The target is a 3'-5' exonuclease from Betaproteobacteria.

Target sequence: MPKTIIFDTETTGKNEPKIIEAAWLELASIKPFEITDGFCERYNPGKPIELGALATHHILDEELADCKPTSEFKLPSDTEYIIGHNVDYDWNVSGNPNVKRICTLALSRKVWTNLDSYSQSALLYHLDRENAREQLKHAHSALADVGICAVILENICHSLNIESIEQLWTTSEAARIPTVMPFGKHKGLPLSEVPSDYKNWLLGTGDLDSYLRKALEL

Starting minibinder sequence: MVKSEYDEKEKKLTIDAILKAPSGEEIKVHIVRIKGKESTLKLVFPNGRVFKITGSASSIKFMSERVLDILEAKGYDVEEAKEAVKQ

In silico complex, binder last:
């Protein structure tokens, strides 16, 4: 199977984010679902951690003082696929490596259609209510988060009868194309019901998401 | 049961622990931290499956502490291993 990692990062925050912690699990097989090895490393970002980010991951600047600089972070050179919950964020902070991206957030919306939240923690409660609370007590690290992502991915693969990485990637790409209007005046309407004039107006804006653009051009 | 050894020449800390759950199930933990070199945390589960995490010595120390927190939450007796990891 092509080299595939389940990948997560913690960063300095929203403004020019720098990686402070990176972790992955190697997905060795989809059927049977097998994780082999992991990686976890911390980095000195060379800039302060924003309060909002700190409140999420609880990593203090002083814990990173002796770590190697963020500039030394690299994915394994033979990586062909990365998998993540909202994977584009981690892909962007990693310098946009030339890898295929699989998004468990998009896939989870395809599998479980009526949830009020699709965060990793919400999905873990949905999948394993008895153990989720205790497991999430320690979910403030990149490695814990990739572990939760692996559980979500395994359930997605079982629910959709996915047996190969190529099938998983194709399914993820299709799942990322919206079917309902995600924002604005017609938020929540099926795209087939959104007025053509409004669709054409959106297509003329300069910062439209590429998956939404694809959906509007159908 | 926890055993640790430090090799001053290699700057290498080795920790071996057997952690027990209330069910009687055991996880074997093997930690090798080498200053300035690749370090590892290895878990051997009751069915013989092996899971290995690699990183710097400091990252492995941190991750060992987090893994032990998770195992404690699952009911494993981790107190002696936690003290060994603090070295």
């Amino acid at each position: 199977m092509p080299k595939t990692i389940i990948f997560d990062t913690e960063t300095t925050g929203k403004n020019e984010p720098k990686i402070i912690e990176a972790a992955w699990l190697e997905l060795a097989s989809i059927k049977p679902f097998e994780i082999t090895d992991g990686f976890c490393e911390r980095y000195n970002p060379g800039k302060p951690i924003e309060l909002g980010a700190l409140a999420t991951h609880h990593i203090l600047d002083e814990e990173l003082a002796d770590c190697k600089p963020t500039s030394e972070f690299k994915l394994p050179s033979d990586t062909e696929y990365i998998i993540g919950h909202n994977v584009d964020y981690d892909w962007n902070v990693s310098g946009n490596p030339n890898v295929k991206r699989i998004c468990t957030l998009a896939l989870s919306r395809k599998v479980w259609t009526n949830l009020d939240s699709y965060s990793q923690s919400a999905l873990l409660y949905h999948l394993d209510r008895e153990n989720a609370r205790e497991q999430l007590k320690h979910a403030h690290s990149a490695l814990a988060d990739v572990g939760i992502c692996a559980v979500i991915l395994e359930n997605i693969c079982h629910s959709l009868n996915i047996e190969s990485i190529e099938q998983l990637w194709t399914t993820s790409e299709a799942a990322r194309i919206p079917t309902v209007m995600p924002f604005g005046k017609h938020k929540g309407l099926p795209l087939s019901e959104v007025p053509s004039d409004y669709k054409n107006w959106l297509l003329g804006t300069g910062d439209l998401d590429s998956y939404l653009r694809k959906a509007l051009e159908l | 049961m926890v055993k640790s050894e430090y090799d001053e020449k290699e700057k290498k800390l080795t920790i071996d622990a057997i952690l027990k759950a209330p069910s009687g199930e055991e996880i074997k933990v093997h930690i090798v931290r080498i200053k300035g070199k690749e370090s590892t945390l290895k878990l051997v589960f009751p069915n013989g499956r092996v899971f290995k995490i690699t990183g710097s010595a400091s990252s492995i120390k941190f991750m060992s502490e987090r893994v032990l927190d998770i195992l404690e939450a699952k009911g494993y007796d981790v107190e002696e291993a936690k003290e060994a990891v603090k070295q």

Every structure and every judgment of binding here comes from computation rather than experiment.

The first variant carries F51L, and its predicted affinity is marked up from the starting design. In the binder's fifth strand, Phe51 lies against target Leu25, Thr36, Asp37 and Gly38. The smaller leucine only grazes target Leu25, Ile35, Thr36 and Asp37, but contacts form elsewhere: binder Ile53 reaches target Leu143, and binder Ser59 meets target Cys40. Removing the ring may let the rest of the binder settle closer. This variant becomes the running best.

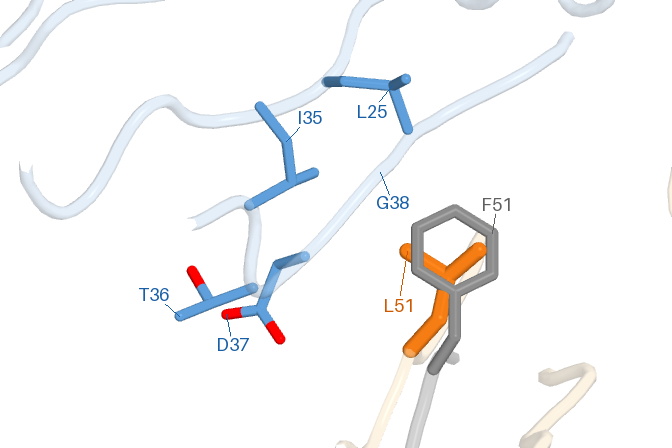
F51L, with the old side chain in gray, the new one in orange, and target Leu25, Ile35, Thr36, Asp37 and Gly38 in blue. In every panel, a dashed line is a polar contact in that particular model; only those that persist from model to model count as bonds in the text.

Predicted affinity for the D69R variant goes down. Position 69, in the binder's first helix, only brushes target His138 whether it holds aspartate or arginine. Meanwhile, binder Arg66 ends up near target Arg42. Reversing the charge may add repulsion without supplying any useful contact, so Asp69 stays.

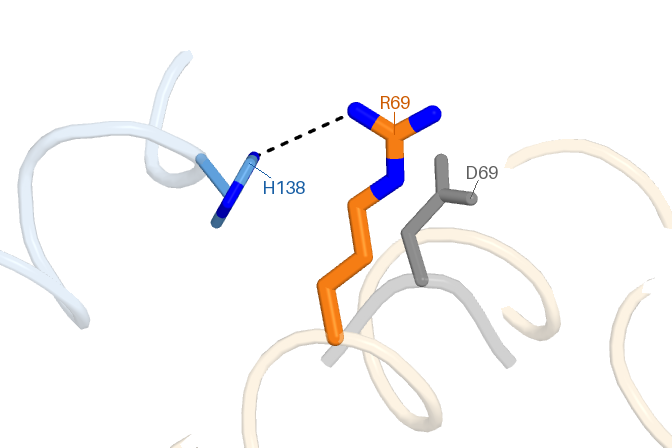
D69R beside target His138.

S59D appears strongly detrimental to predicted binding. Ser59, in the binder's first helix, rests against target Cys40 and Glu41, and forms hydrogen bonds with Glu41 and the backbone of target Arg42. With aspartate there, the binder cannot be placed on the target with confidence. A likely reason is that a hydroxyl able to donate a hydrogen bond gives way to a negative charge right beside a glutamate. Ser59 is retained.

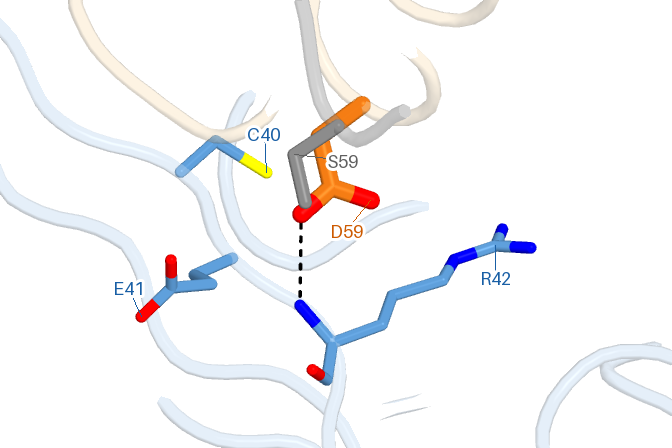
S59D with target Cys40, Glu41 and Arg42.

For T54Y/F62R, the affinity prediction points sharply up. In the binder's strand, Tyr54 keeps the backbone pairing with target Gly38 and Cys40 but gives up the threonine's additional hydrogen bond to the Gly38 backbone. In the helix, Arg62 lies against target Arg42 as the phenylalanine does, despite the shared charge. Binder Arg66 also approaches Arg42 and gains a hydrogen bond to target Ser141, while binder Ser59 loses its bond to the Arg42 backbone.

These contacts do not readily explain so large a gain, and neither change is tested alone. They do show that neighboring like charges need not spoil a design. Both changes enter the running best.

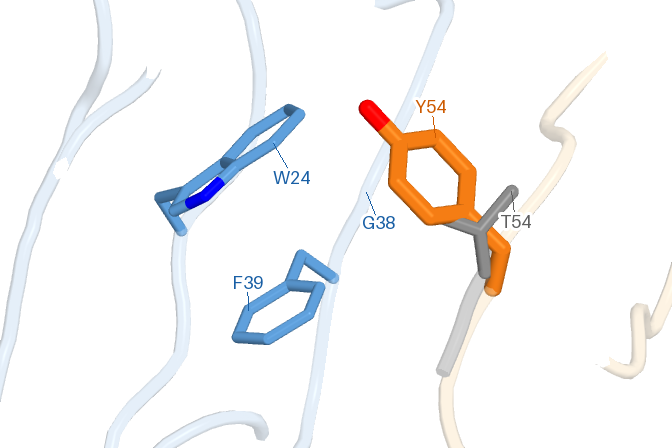
T54Y with target Trp24, Gly38 and Phe39.

Predicted affinity for the L51H/G55Y variant falls steeply. Both positions lie in the binder's fifth strand, where Leu51 lightly touches the patch around target Leu25 and Ile35, and Gly55 skims target Cys40 and Glu41. The variant has no reliable modelled placement. Histidine may be too polar for that patch, or tyrosine too large for a space that holds only glycine, but the two effects cannot be separated. Neither change is kept.

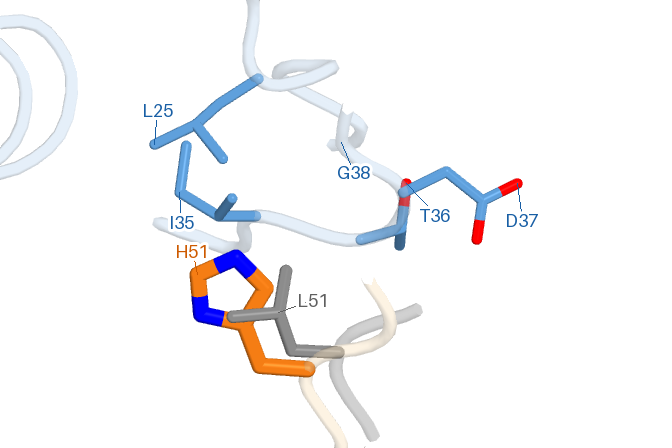
L51H with target Leu25, Ile35, Thr36, Asp37 and Gly38.

G55W/M63Y appears highly detrimental to modelled binding. In the running best, binder Gly55 sits by target Cys40 and Glu41, and Met63 extends from the binder's helix to target Cys40 and Leu143. Once both are aromatic, no convincing complex emerges. Crowding near Cys40 is a plausible cause, although either ring could be responsible. The running best is unchanged.

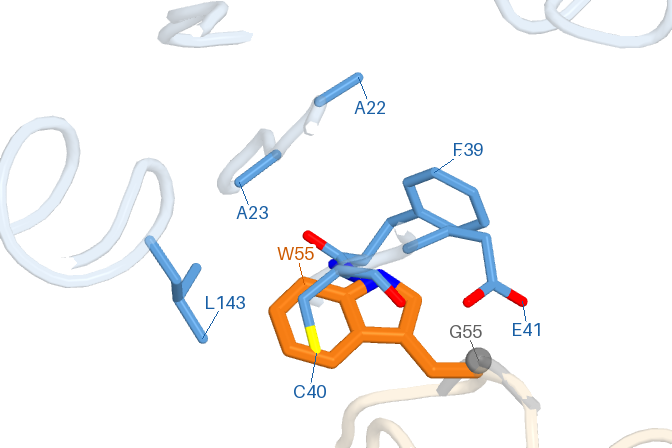
G55W, with the variant laid onto the earlier design's pose, among target Ala22, Ala23, Phe39, Cys40, Glu41 and Leu143.

With R62W, computed affinity is marked far down. Tryptophan in the binder's helix still leans on target Arg42 and also touches target Ser141. However, binder Arg66 loses its hydrogen bond to Ser141, and binder Ser59 loses its packing against target Cys40. Relieving the like-charge pairings around Arg42 evidently does not compensate. This polar patch may accommodate a flexible, polar side chain better than a bulky ring, and Arg62 stays.

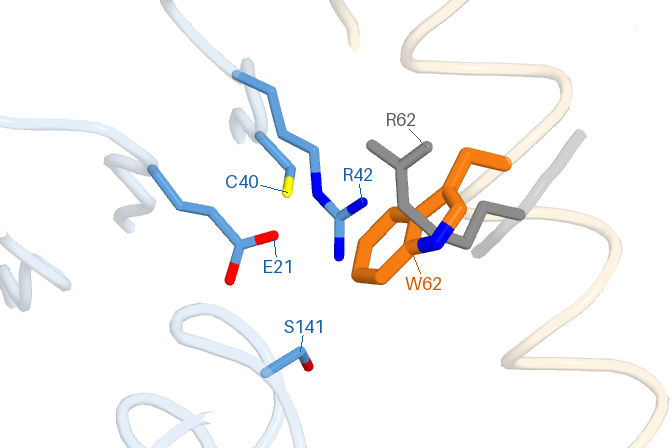
R62W with target Glu21, Cys40, Arg42 and Ser141.

Predicted affinity for the I53T variant drops sharply. From the binder's strand, Ile53 contacts target Gly38, Phe39 and Leu143. Threonine has a similar branched shape and keeps Gly38 and Phe39, but it is shorter and more polar, and no longer reaches Leu143. The loss of this hydrophobic contact probably contributes to the drop. Ile53 is retained.

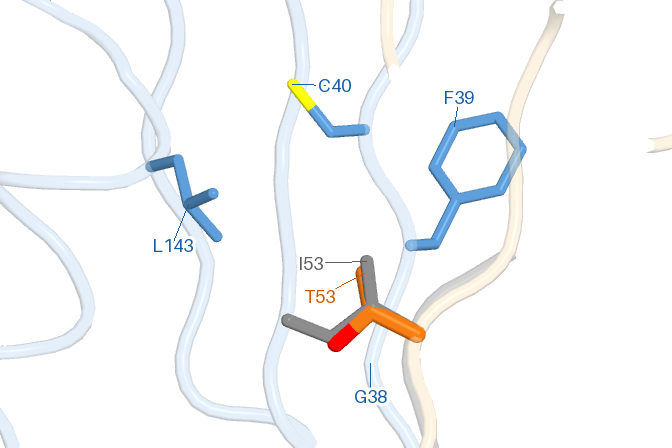
I53T with target Gly38, Phe39, Cys40 and Leu143.

M63A appears beneficial to predicted binding. Where binder Met63 presses against target Cys40 and Leu143, alanine hardly reaches either. Farther along the helix, binder Asp69 now rests on target His138, and binder Arg66 loses both its closeness to target Arg42 and its hydrogen bond to target Ser141. As with F51L, a smaller side chain may allow a better overall fit at the cost of its own contacts. Ala63 joins the running best.

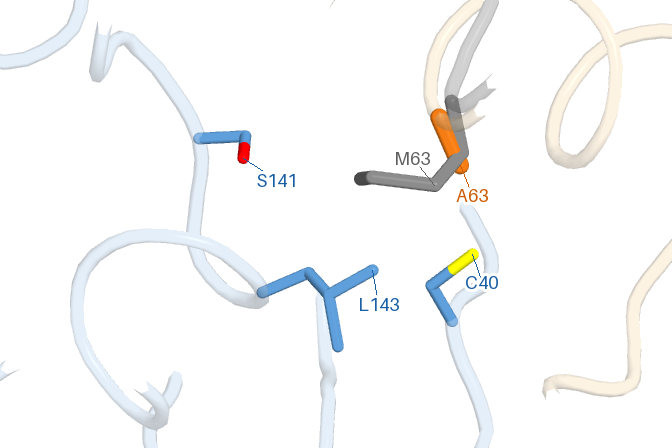
M63A with target Cys40, Ser141 and Leu143.

For Y54T/R66M/I70L, the affinity prediction points up. Restoring binder Thr54 gives up the tyrosine's contact with target Asp37 and recovers the extra hydrogen bond to the backbone of target Gly38. In the binder's helix, Arg66 only grazes target His138, whereas Met66 lies across target His138, Leu143 and Ala144. Binder Leu70 also meets His138 more fully than isoleucine does.

A flexible, uncharged methionine seems well suited to the nonpolar surface of Leu143 and Ala144, but the gain can be assigned only to the group. All three changes are carried forward.

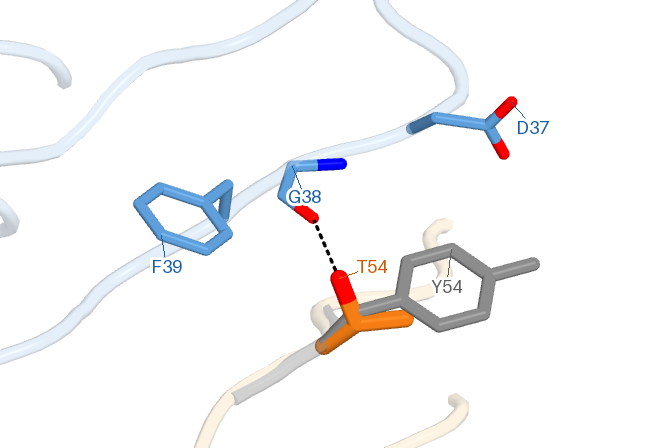
Y54T with target Asp37, Gly38 and Phe39.

Predicted affinity for the K52T/G55W/S56K variant goes far down. In the running best, binder Lys52 pairs through its backbone with target Thr36 and Gly38, Gly55 lies by target Cys40 and Glu41, and Ser56, in the binder's following loop, hydrogen-bonds to Glu41 through both backbone and side chain. The variant yields no trustworthy bound arrangement. Tryptophan could force the strands apart, and lysine removes the serine hydroxyl, but the blame cannot be divided among the changes. None is kept.

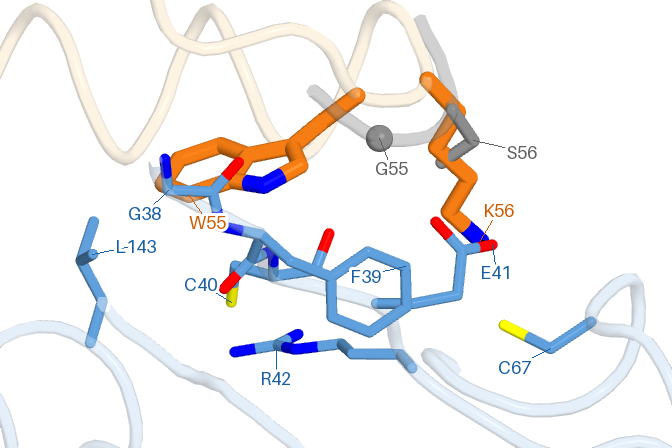
G55W and S56K with target residues including Phe39, Cys40, Glu41, Arg42 and Leu143.

I53N appears severely detrimental to computed binding. Asparagine in the binder's strand touches target Gly38 but loses the isoleucine's contacts with target Phe39 and Leu143. Next door, binder Lys52 loses its backbone hydrogen bond to target Thr36. A polar amide seems a poor match for this hydrophobic site, and the weaker packing may loosen the strand pairing as well. Ile53 stays.

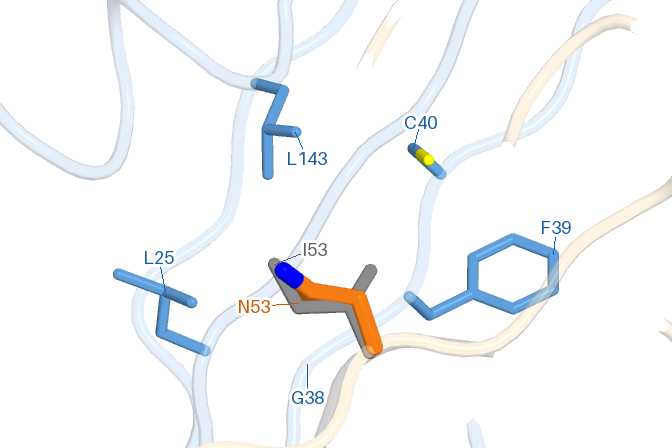
I53N with target Leu25, Gly38, Phe39, Cys40 and Leu143.

With I53Q/T54A/G55M, expected affinity is marked steeply down. These consecutive changes in the binder's strand replace the hydrophobic partner of target Phe39 and Leu143, remove the hydroxyl that bonds to target Gly38, and add bulk beside target Cys40 and Glu41. The binder's position becomes too uncertain for new contacts to be read. The results for I53T and I53N suggest that losing the isoleucine could be enough by itself. The running best stands.

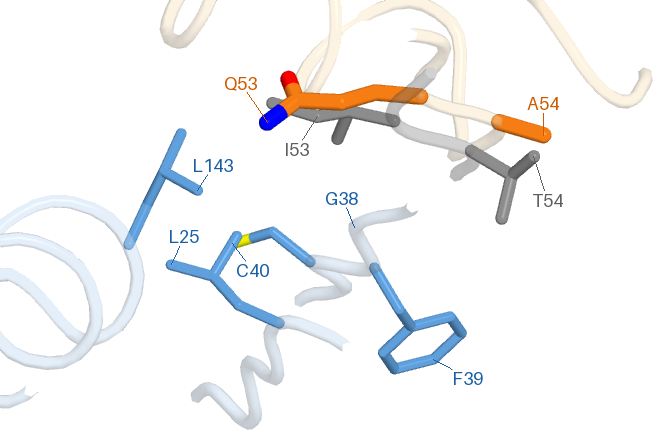
I53Q and T54A with target Leu25, Gly38, Phe39, Cys40 and Leu143.

Predicted affinity for the A63R variant falls sharply. Binder Ala63 makes only glancing contact with target Cys40 and Leu143. Arginine reaches from the helix onto Leu143, and binder Ile53 loses its own contact with that residue. The long, charged side chain apparently displaces a better hydrophobic partner, so Ala63 is retained.

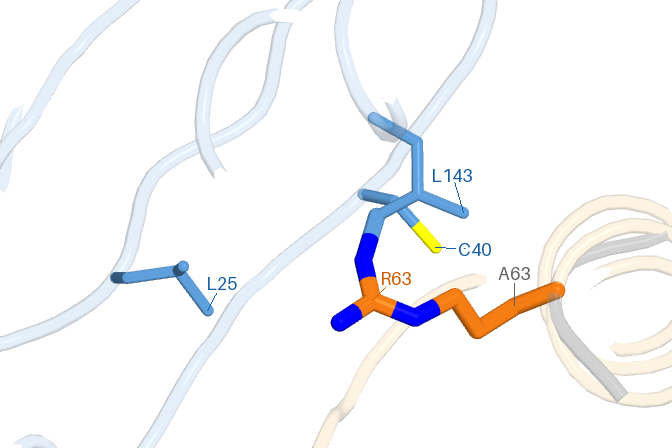
A63R with target Leu25, Cys40 and Leu143.

L51I/T54Y appears inconsequential for predicted binding. Binder Leu51 rests against target Asp37 in the running best, whereas Ile51 only brushes target Ile35 and Thr36. Binder Tyr54 picks up a contact with Asp37 and preserves the backbone pairing with target Gly38 and Cys40, though the threonine's extra hydrogen bond disappears. Either both changes are nearly neutral or their effects cancel. Neither is carried forward.

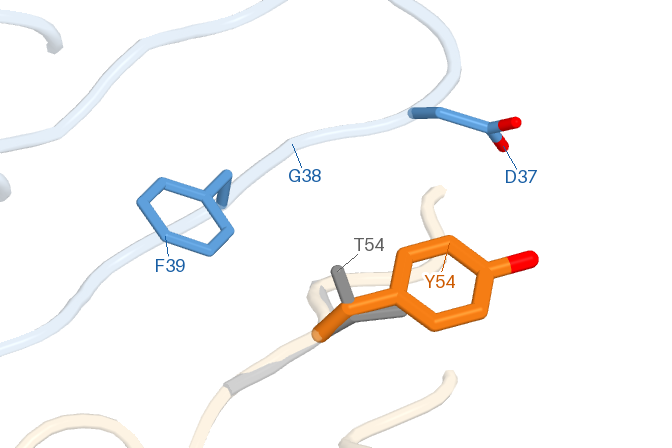
T54Y with target Asp37, Gly38 and Phe39.

For I53K, the affinity prediction points far down. Lysine puts a charge where binder Ile53 nestles against target Gly38, Phe39 and Leu143, and the complex can no longer be modelled with confidence. The cost of burying that charge in a nonpolar site is a likely explanation, in keeping with the other polar replacements here. Ile53 remains.

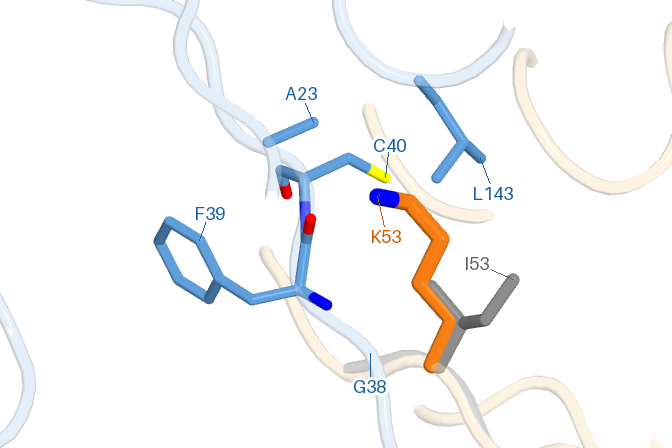
I53K, with the variant laid onto the earlier design's pose, among target Ala23, Gly38, Phe39, Cys40 and Leu143.

The best design overall is the one produced by Y54T/R66M/I70L, which differs from the start by F51L/F62R/M63A/R66M/I70L. Its predicted binding is far better than that of the starting design, and its interface is modelled with confidence.

Final minibinder sequence: MVKSEYDEKEKKLTIDAILKAPSGEEIKVHIVRIKGKESTLKLVFPNGRVLKITGSASSIKRASEMVLDLLEAKGYDVEEAKEAVKQ

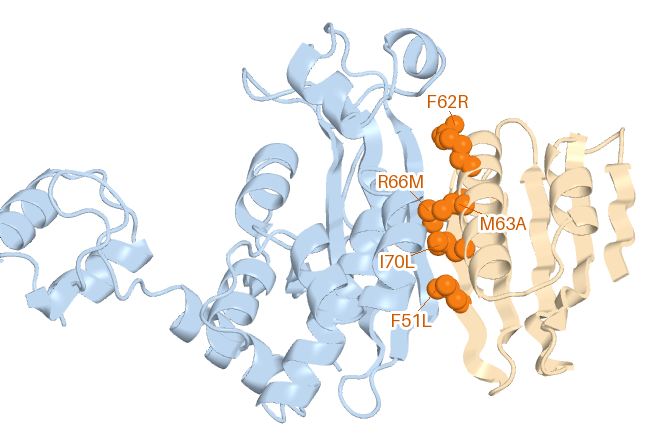
The whole final complex, with the target in pale blue, the binder in pale orange, and the side chains that differ from the start as orange spheres.

Against this target, the predictions favor a binder that lays a strand alongside the target's own, with binder Lys52 and Thr54 pairing through their backbones with target Thr36, Gly38 and Cys40, and binder Arg49 bonding to the backbone of target Ile35. Within that strand, they favor hydrophobic Ile53 against target Phe39 and Leu143, and leucine over phenylalanine at position 51, while position 54 accepts threonine or tyrosine. Near target Glu41, they favor keeping the small hydrogen-bonding side chains of binder Ser56 and Ser59. Glycine is the safest choice at binder position 55, since every variant with a larger residue there fares far worse, though always in company with other changes.

Along the binder's helix, the predictions favor arginine over tryptophan at position 62 beside target Arg42, and a small residue at 63 that leaves target Leu143 accessible to binder Ile53. Nonpolar Met66 and Leu70, supported only as part of a group, cover target His138, with Met66 extending to Leu143 and Ala144, and binder Ala73 meets target Glu134 beyond them. The binder changes to avoid are polar or charged residues at 53, a negative charge at 59, arginine at 63 or 69, and probably any bulk at 55.